User: The target is a bacterial PARCEL domain-containing protein.

Target sequence: MFKGAKTFSQPLNNWNTSNVTNMEYMFYGAKNFNQPIGNWNTSNVTNMEHMFDDAVSFNQDLSKWNTSKVINKHNQNIGFVNPNWKPKHQPQFNK

Starting antibody Fv, numbered sequentially along each chain: VH: QVQLVQSGAEVKKPGSSVKVSCKASGGLSDGARLSWVRQAPGQGLEWMGGIGLLTGNTNYAQKFQGRVTITADESSAYMELSSLRSEDTAVYYCATQDFRRGNTYEDYWGQGTLVTVSS VL: DIQMTQSPSTLSASVGDRVTITCRASQNILSNFAWYQQKPGKAPNLLIYKADILYTGVPSRFSGSGSGTEFTLTISSLQPDDLATYYCQQYRYIYTFGQGTKVEVK

Advisor: Every structure and outcome here is predicted, and none comes from a measurement.

User: The first mutant is VH G50L/T55P/R100A with VL Y95T. VH Arg100 contacts target Tyr25, Tyr28 and His50 and salt-bridges Asp53 and Asp54. VH Thr55 touches target Gly29 and hydrogen-bonds to Asp54, while VH Gly50 and VL Tyr95 graze target Phe80. Is the target predicted to be bound more firmly?

Advisor: No, less firmly, so the start remains the running best. No reliable pose emerges. Losing the polar bonds to the target's aspartates may hurt, but no edit can be singled out.

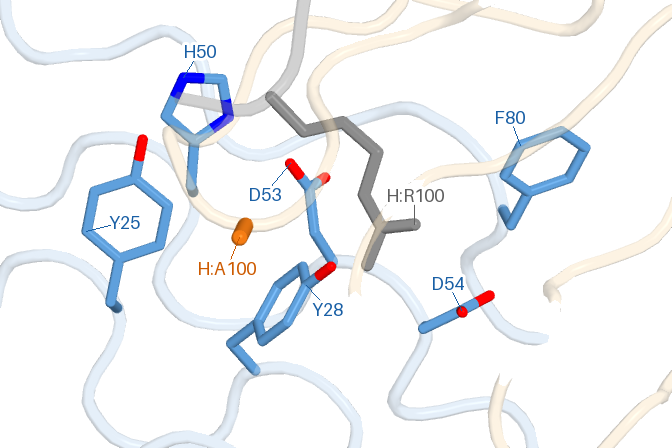
VH R100A, overlaid on the earlier pose near target Tyr28, His50, Asp53 and Asp54, with the old side chain gray, the new orange and target residues blue. Throughout, dashed lines are the polar contacts of just the one model drawn; the discussion ignores those that don't recur across predictions.

User: Take VH N57I/Q97S with VL R92K/I94L. VH Asn57 rests on target Val56, VL Arg92 brushes target Ile78, Gly79 and Gln90, and the others lack steady contacts. Is predicted binding tighter, looser or the same?

Advisor: Tighter, making this the running best. VH Ile57 lies against target Lys31, Asp54 and Val56, and VL Leu94 meets target Phe80. VL Lys92 stays marginal and VH Ser97 unengaged. The added nonpolar packing probably helps.

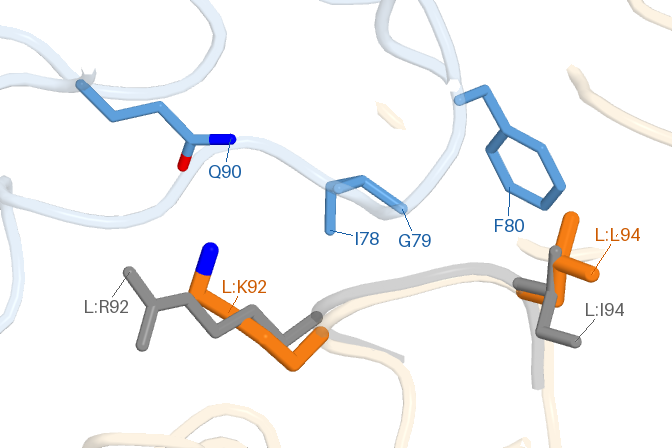
VL R92K/I94L near target Ile78, Gly79, Phe80 and Gln90.

User: VL Tyr93 leans on target Pro83. Does VL Y93H make the modelled binder less effective?

Advisor: Yes, less effective. VL His93 hydrogen-bonds to the backbone of target Phe80, and VL Ile53 reaches target Lys73, but these apparently cannot replace the aromatic packing against proline.

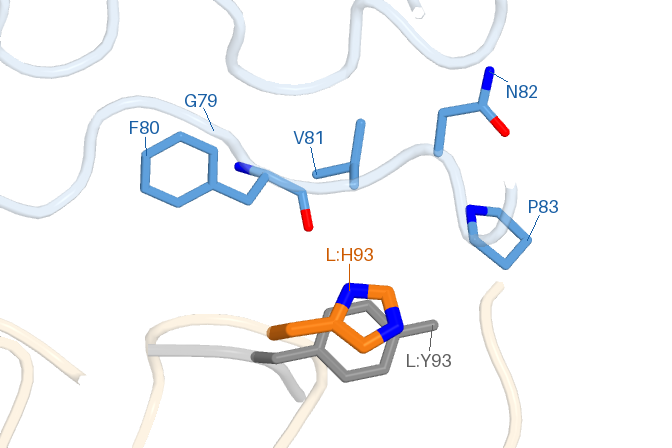
VL Y93H near target Phe80 and Pro83.

User: Consider VH R33K with VL S31A/N32I/I53L. VH Arg33 currently salt-bridges target Asp54 and touches Phe80. VL Ser31 and Asn32 skim target Lys73 and Asn77 respectively, and VL Ile53 has no steady partner. Is the predicted hold firmer than the running best's?

Advisor: Yes, firmer, and all four edits carry forward. The pose shifts, leaving VH Lys33 without steady contact. VL Ala31 meets target Lys73, VL Ile32 meets target Asn77 and Phe80, and VL Leu53 meets target His74. Target Phe80 also gains VL Leu30 and Lys92 while losing VL Tyr95. Broader nonpolar packing by VL is a plausible reason.

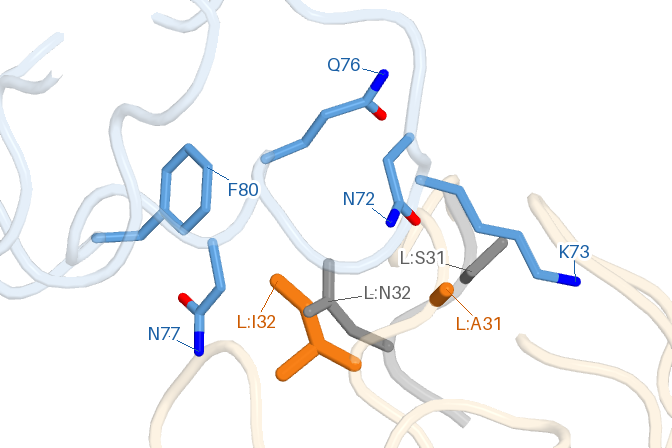
VL S31A/N32I near target Lys73, Asn77 and Phe80.

User: VH Asp98 grazes target His50, and VH Tyr105 has no steady partner. VL Leu30 touches target Gln76, Phe80 and Phe93, and VL Leu53 touches target His74. What is the predicted verdict on VH D98W/Y105K with VL L30I/L53H?

Advisor: Looser. VL Ile30 keeps the same partners, VL His53 adds a hydrogen bond to target His74, and neither new VH residue engages. Other contacts rearrange without clearly explaining the loss.

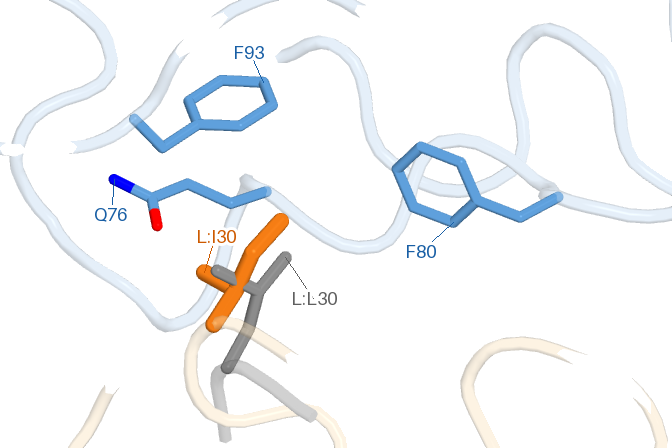
VL L30I near target Gln76, Phe80 and Phe93.

User: VH Gly31 and Asp98 brush target Tyr28 and His50 respectively, VH Lys33 is unengaged, and VL Ala31 sits against target Lys73. Is VH G31I/K33Y/D98N with VL A31Y expected to bind less effectively?

Advisor: Yes, far less effectively, and the pose is uncertain. Bulky replacements for glycine and alanine may crowd the interface.

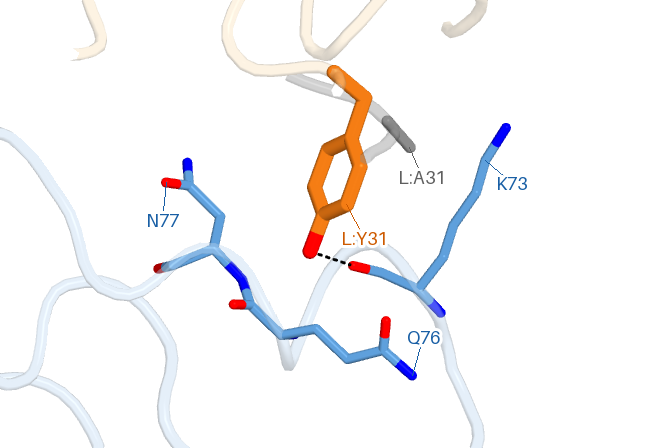
VL A31Y near target Lys73, Gln76 and Asn77.

User: I'm curious about VH G52Y/R100K with VL K50E/D52N. VH Gly52 skims target Asp54, and VH Arg100 now only grazes target Tyr25 and His50. VL Lys50 and Asp52 salt-bridge target Glu49 and Lys73 respectively, and both hydrogen-bond to target His74. Is the target held more firmly in the prediction?

Advisor: No, far less firmly, with no dependable pose. Reversing one charge and removing another would likely break both salt bridges, though the VH edits may contribute.

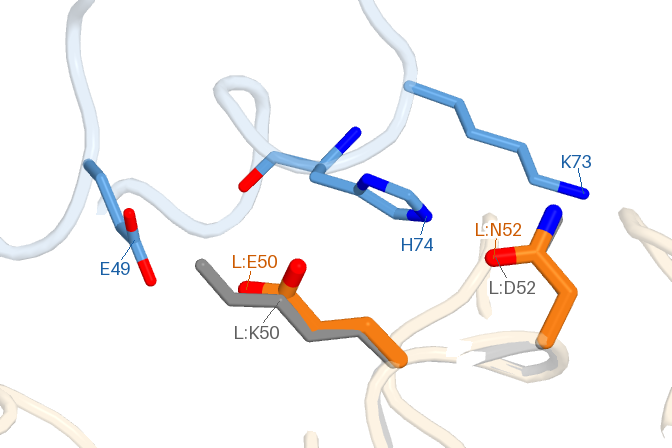
VL K50E/D52N, overlaid on the earlier pose near target Glu49, Lys73 and His74.

User: VL D52Y alone replaces that partner of target Lys73 and His74. Is computed binding tighter, looser or the same?

Advisor: Looser. VL Tyr52 finds no steady partner, the pose moves, and VL Ala31, Lys50 and Leu53 lose contacts with target Lys73 or His74. The site probably suits aspartate's combination of small size and negative charge.

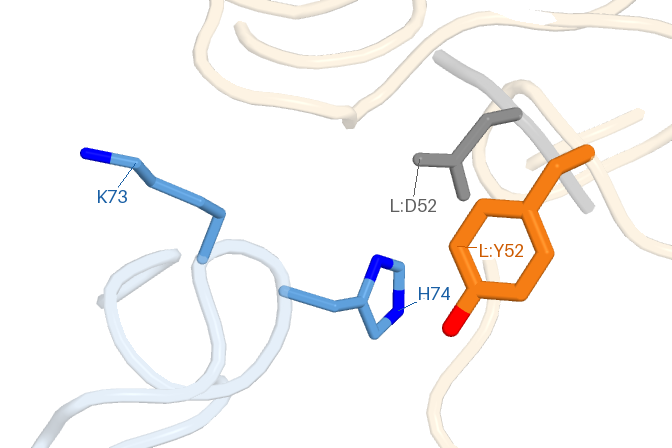
VL D52Y near target Lys73 and His74.

User: VH Leu28, in CDR-H1, makes no lasting target contact. Does VH L28F render predicted binding less effective?

Advisor: No, more effective, and this becomes the running best. VH Phe28 makes no lasting contact either, so the contacts offer no explanation. It might influence the loop's shape.

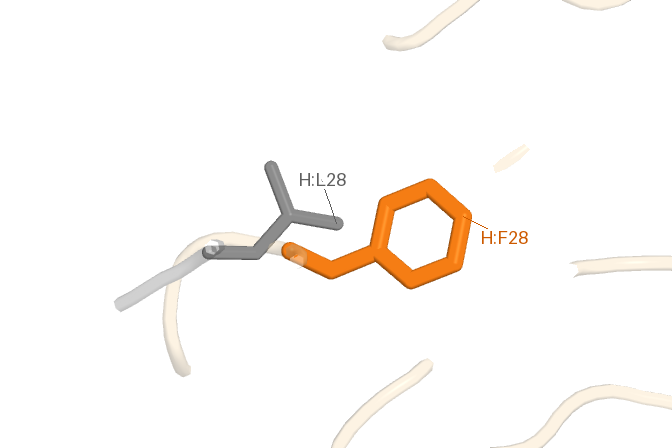
VH L28F, with no target residue close enough to draw.

User: In this running best, VH Lys33 salt-bridges target Asp53 and Asp54. Does the reversal VH K33R give a firmer predicted hold?

Advisor: No, less firm. VH Arg33 settles against target Phe80 instead. The charge is unchanged, so lysine's smaller tip may fit the acidic pair better in this pose.

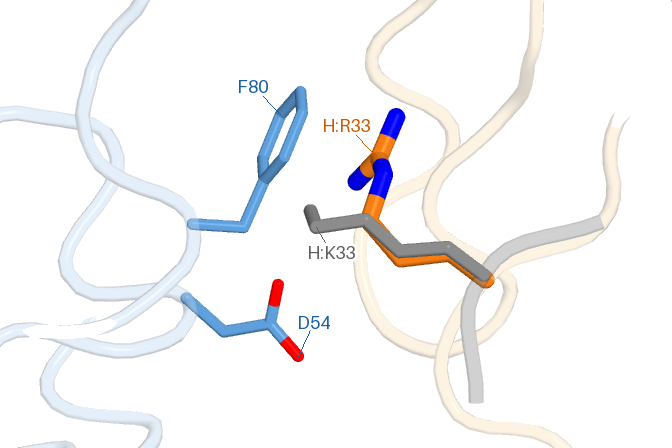
VH K33R near target Asp54 and Phe80, with the old binder overlaid on the new pose.

User: VH Glu106, in CDR-H3, has no steady target partner. Give a predicted verdict on VH E106F: tighter, looser or the same?

Advisor: Looser. VH Phe106 is also unengaged, leaving the result unexplained by contacts.

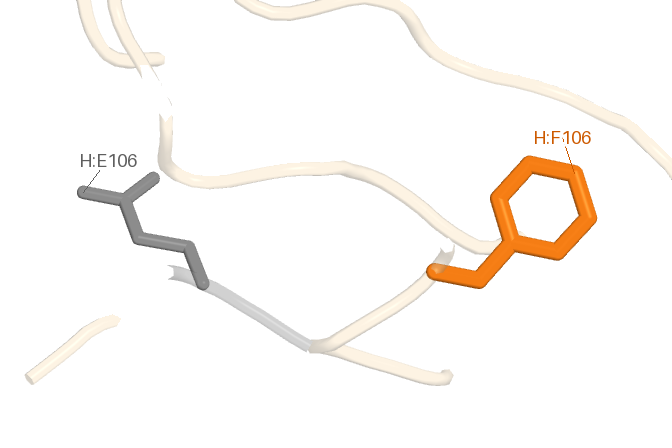
VH E106F, with the old binder overlaid on the new pose and no target residue near enough to draw.

User: VL Asp52 still bonds to target Lys73 and His74. Is VL D52E predicted to make binding less effective?

Advisor: Yes, far less effective. Yet VL Glu52 keeps both the salt bridge and the hydrogen bond, and VL Tyr93 gains packing against target Pro83. The contacts don't account for the drop, though the extra methylene might strain the fit.

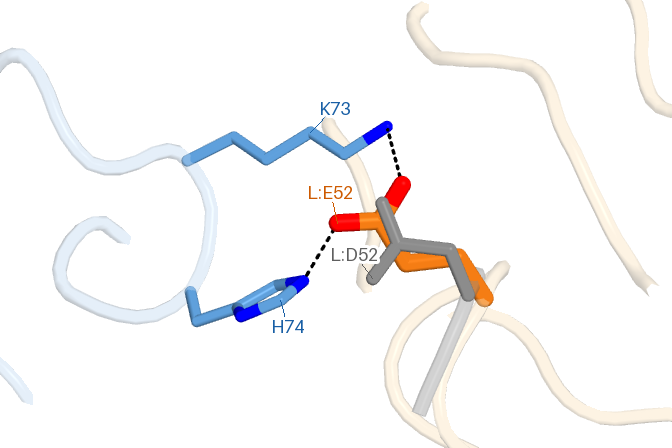
VL D52E near target Lys73 and His74.

User: VL Leu30, in CDR-L1, nestles against target Gln76 and Phe93. Does VL L30P leave the modelled target bound more firmly?

Advisor: No, far less firmly. VL Pro30 merely brushes target Gln76. Proline probably lacks the reach to meet target Phe93 and may distort the binder's loop.

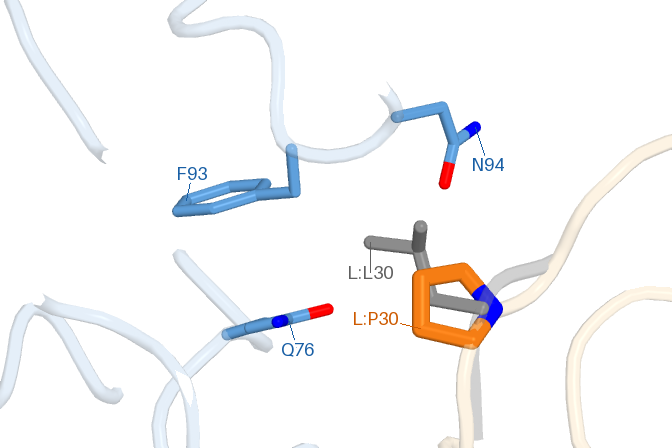
VL L30P near target Gln76 and Phe93.

User: Take VH G52K/R100N with VL L53Y/Y93M. VH Gly52 skims target Asp54, and VH Arg100 skims target Tyr25 and His50. VL Leu53 rests on target His74, and VL Tyr93 grazes target Phe80, Val81 and Pro83. What is the predicted verdict?

Advisor: Far looser. The pose is too uncertain to assign contacts. There may be little room for a side chain at VH position 52, but that edit is not isolated.

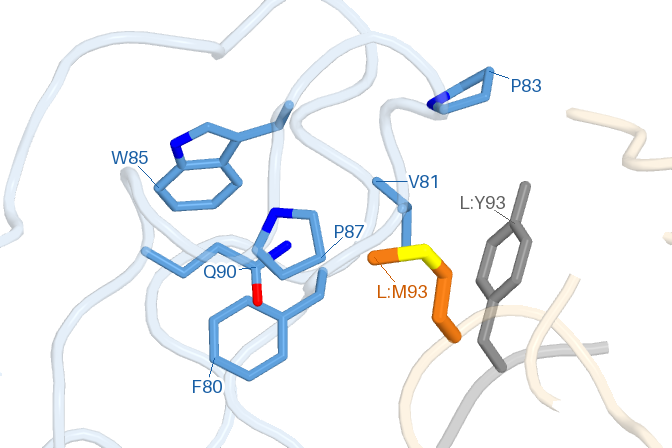
VL Y93M near target Phe80, Val81 and Pro83.

User: VH Thr55 touches target Tyr28 and hydrogen-bonds to Lys31 and Asp54, while VL Tyr91 brushes target Asn77 and Phe80. VH Arg100 and VL Asp52 have the partners just described. Is VH T55E/R100F with VL D52E/Y91N expected to bind less effectively?

Advisor: Yes, far less effectively. In a shifted pose, VH Glu55 touches only target Gly29, VH Phe100 and VL Asn91 are unengaged, and VL Glu52 keeps its bonds. Target Asp54 may repel VH Glu55, though VL D52E is already very costly alone.

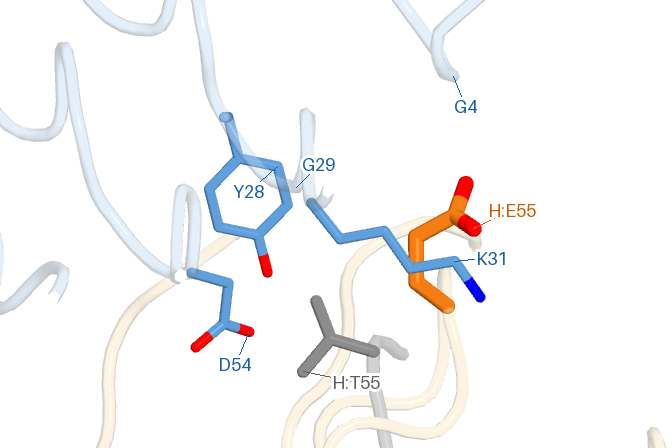
VH T55E near target Tyr28, Gly29, Lys31 and Asp54.

User: Which design is best overall, and what does this target want?

Advisor: The best carries VH L28F/R33K/N57I/Q97S and VL S31A/N32I/I53L/R92K/I94L. It is predicted to bind far better than the start, with a confidently modelled interface.

Its sequence: VH: QVQLVQSGAEVKKPGSSVKVSCKASGGFSDGAKLSWVRQAPGQGLEWMGGIGLLTGITNYAQKFQGRVTITADESSAYMELSSLRSEDTAVYYCATSDFRRGNTYEDYWGQGTLVTVSS VL: DIQMTQSPSTLSASVGDRVTITCRASQNILAIFAWYQQKPGKAPNLLIYKADLLYTGVPSRFSGSGSGTEFTLTISSLQPDDLATYYCQQYKYLYTFGQGTKVEVK

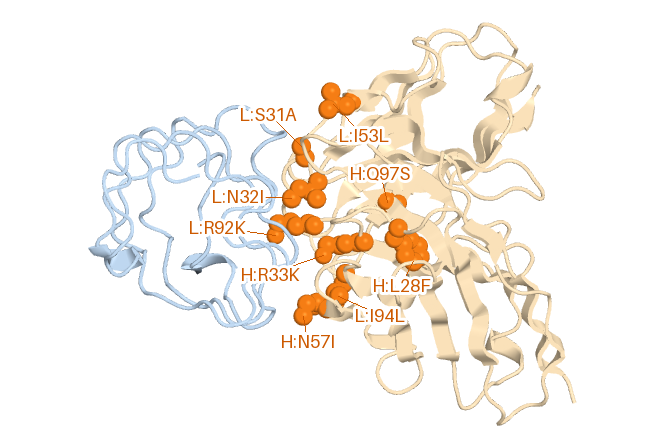
The final complex, with the target pale blue, the binder pale orange and side chains that differ from the start as orange spheres.

The predictions favor complementary charges against the target's loops. VH Lys33 pairs with target Asp53 and Asp54, VH Arg101 with target Glu24, VL Lys50 with target Glu49, and VL Asp52 with target Lys73. The small, polar VH Thr55 adds a hydrogen bond to target Asp54.

Around these, they favor nonpolar packing: VH Leu54 on target Tyr28, VH Ile57 on target Val56, VL Leu30 on target Phe93, and VL Tyr95 on target Phe80. VL Ala31, Ile32 and Leu53, introduced together, cover target Lys73, Asn77 and His74 respectively. VH Phe28 is preferred despite making no steady contact.

They disfavor glutamate or tyrosine at VL 52, proline at VL 30, histidine at VL 93, arginine at VH 33 and phenylalanine at VH 106. Replacing interface glycines with large residues also looks risky, though only combined edits suggest it. At VH 33 and VL 52, keeping the charge is not enough: side-chain length and shape appear to matter too.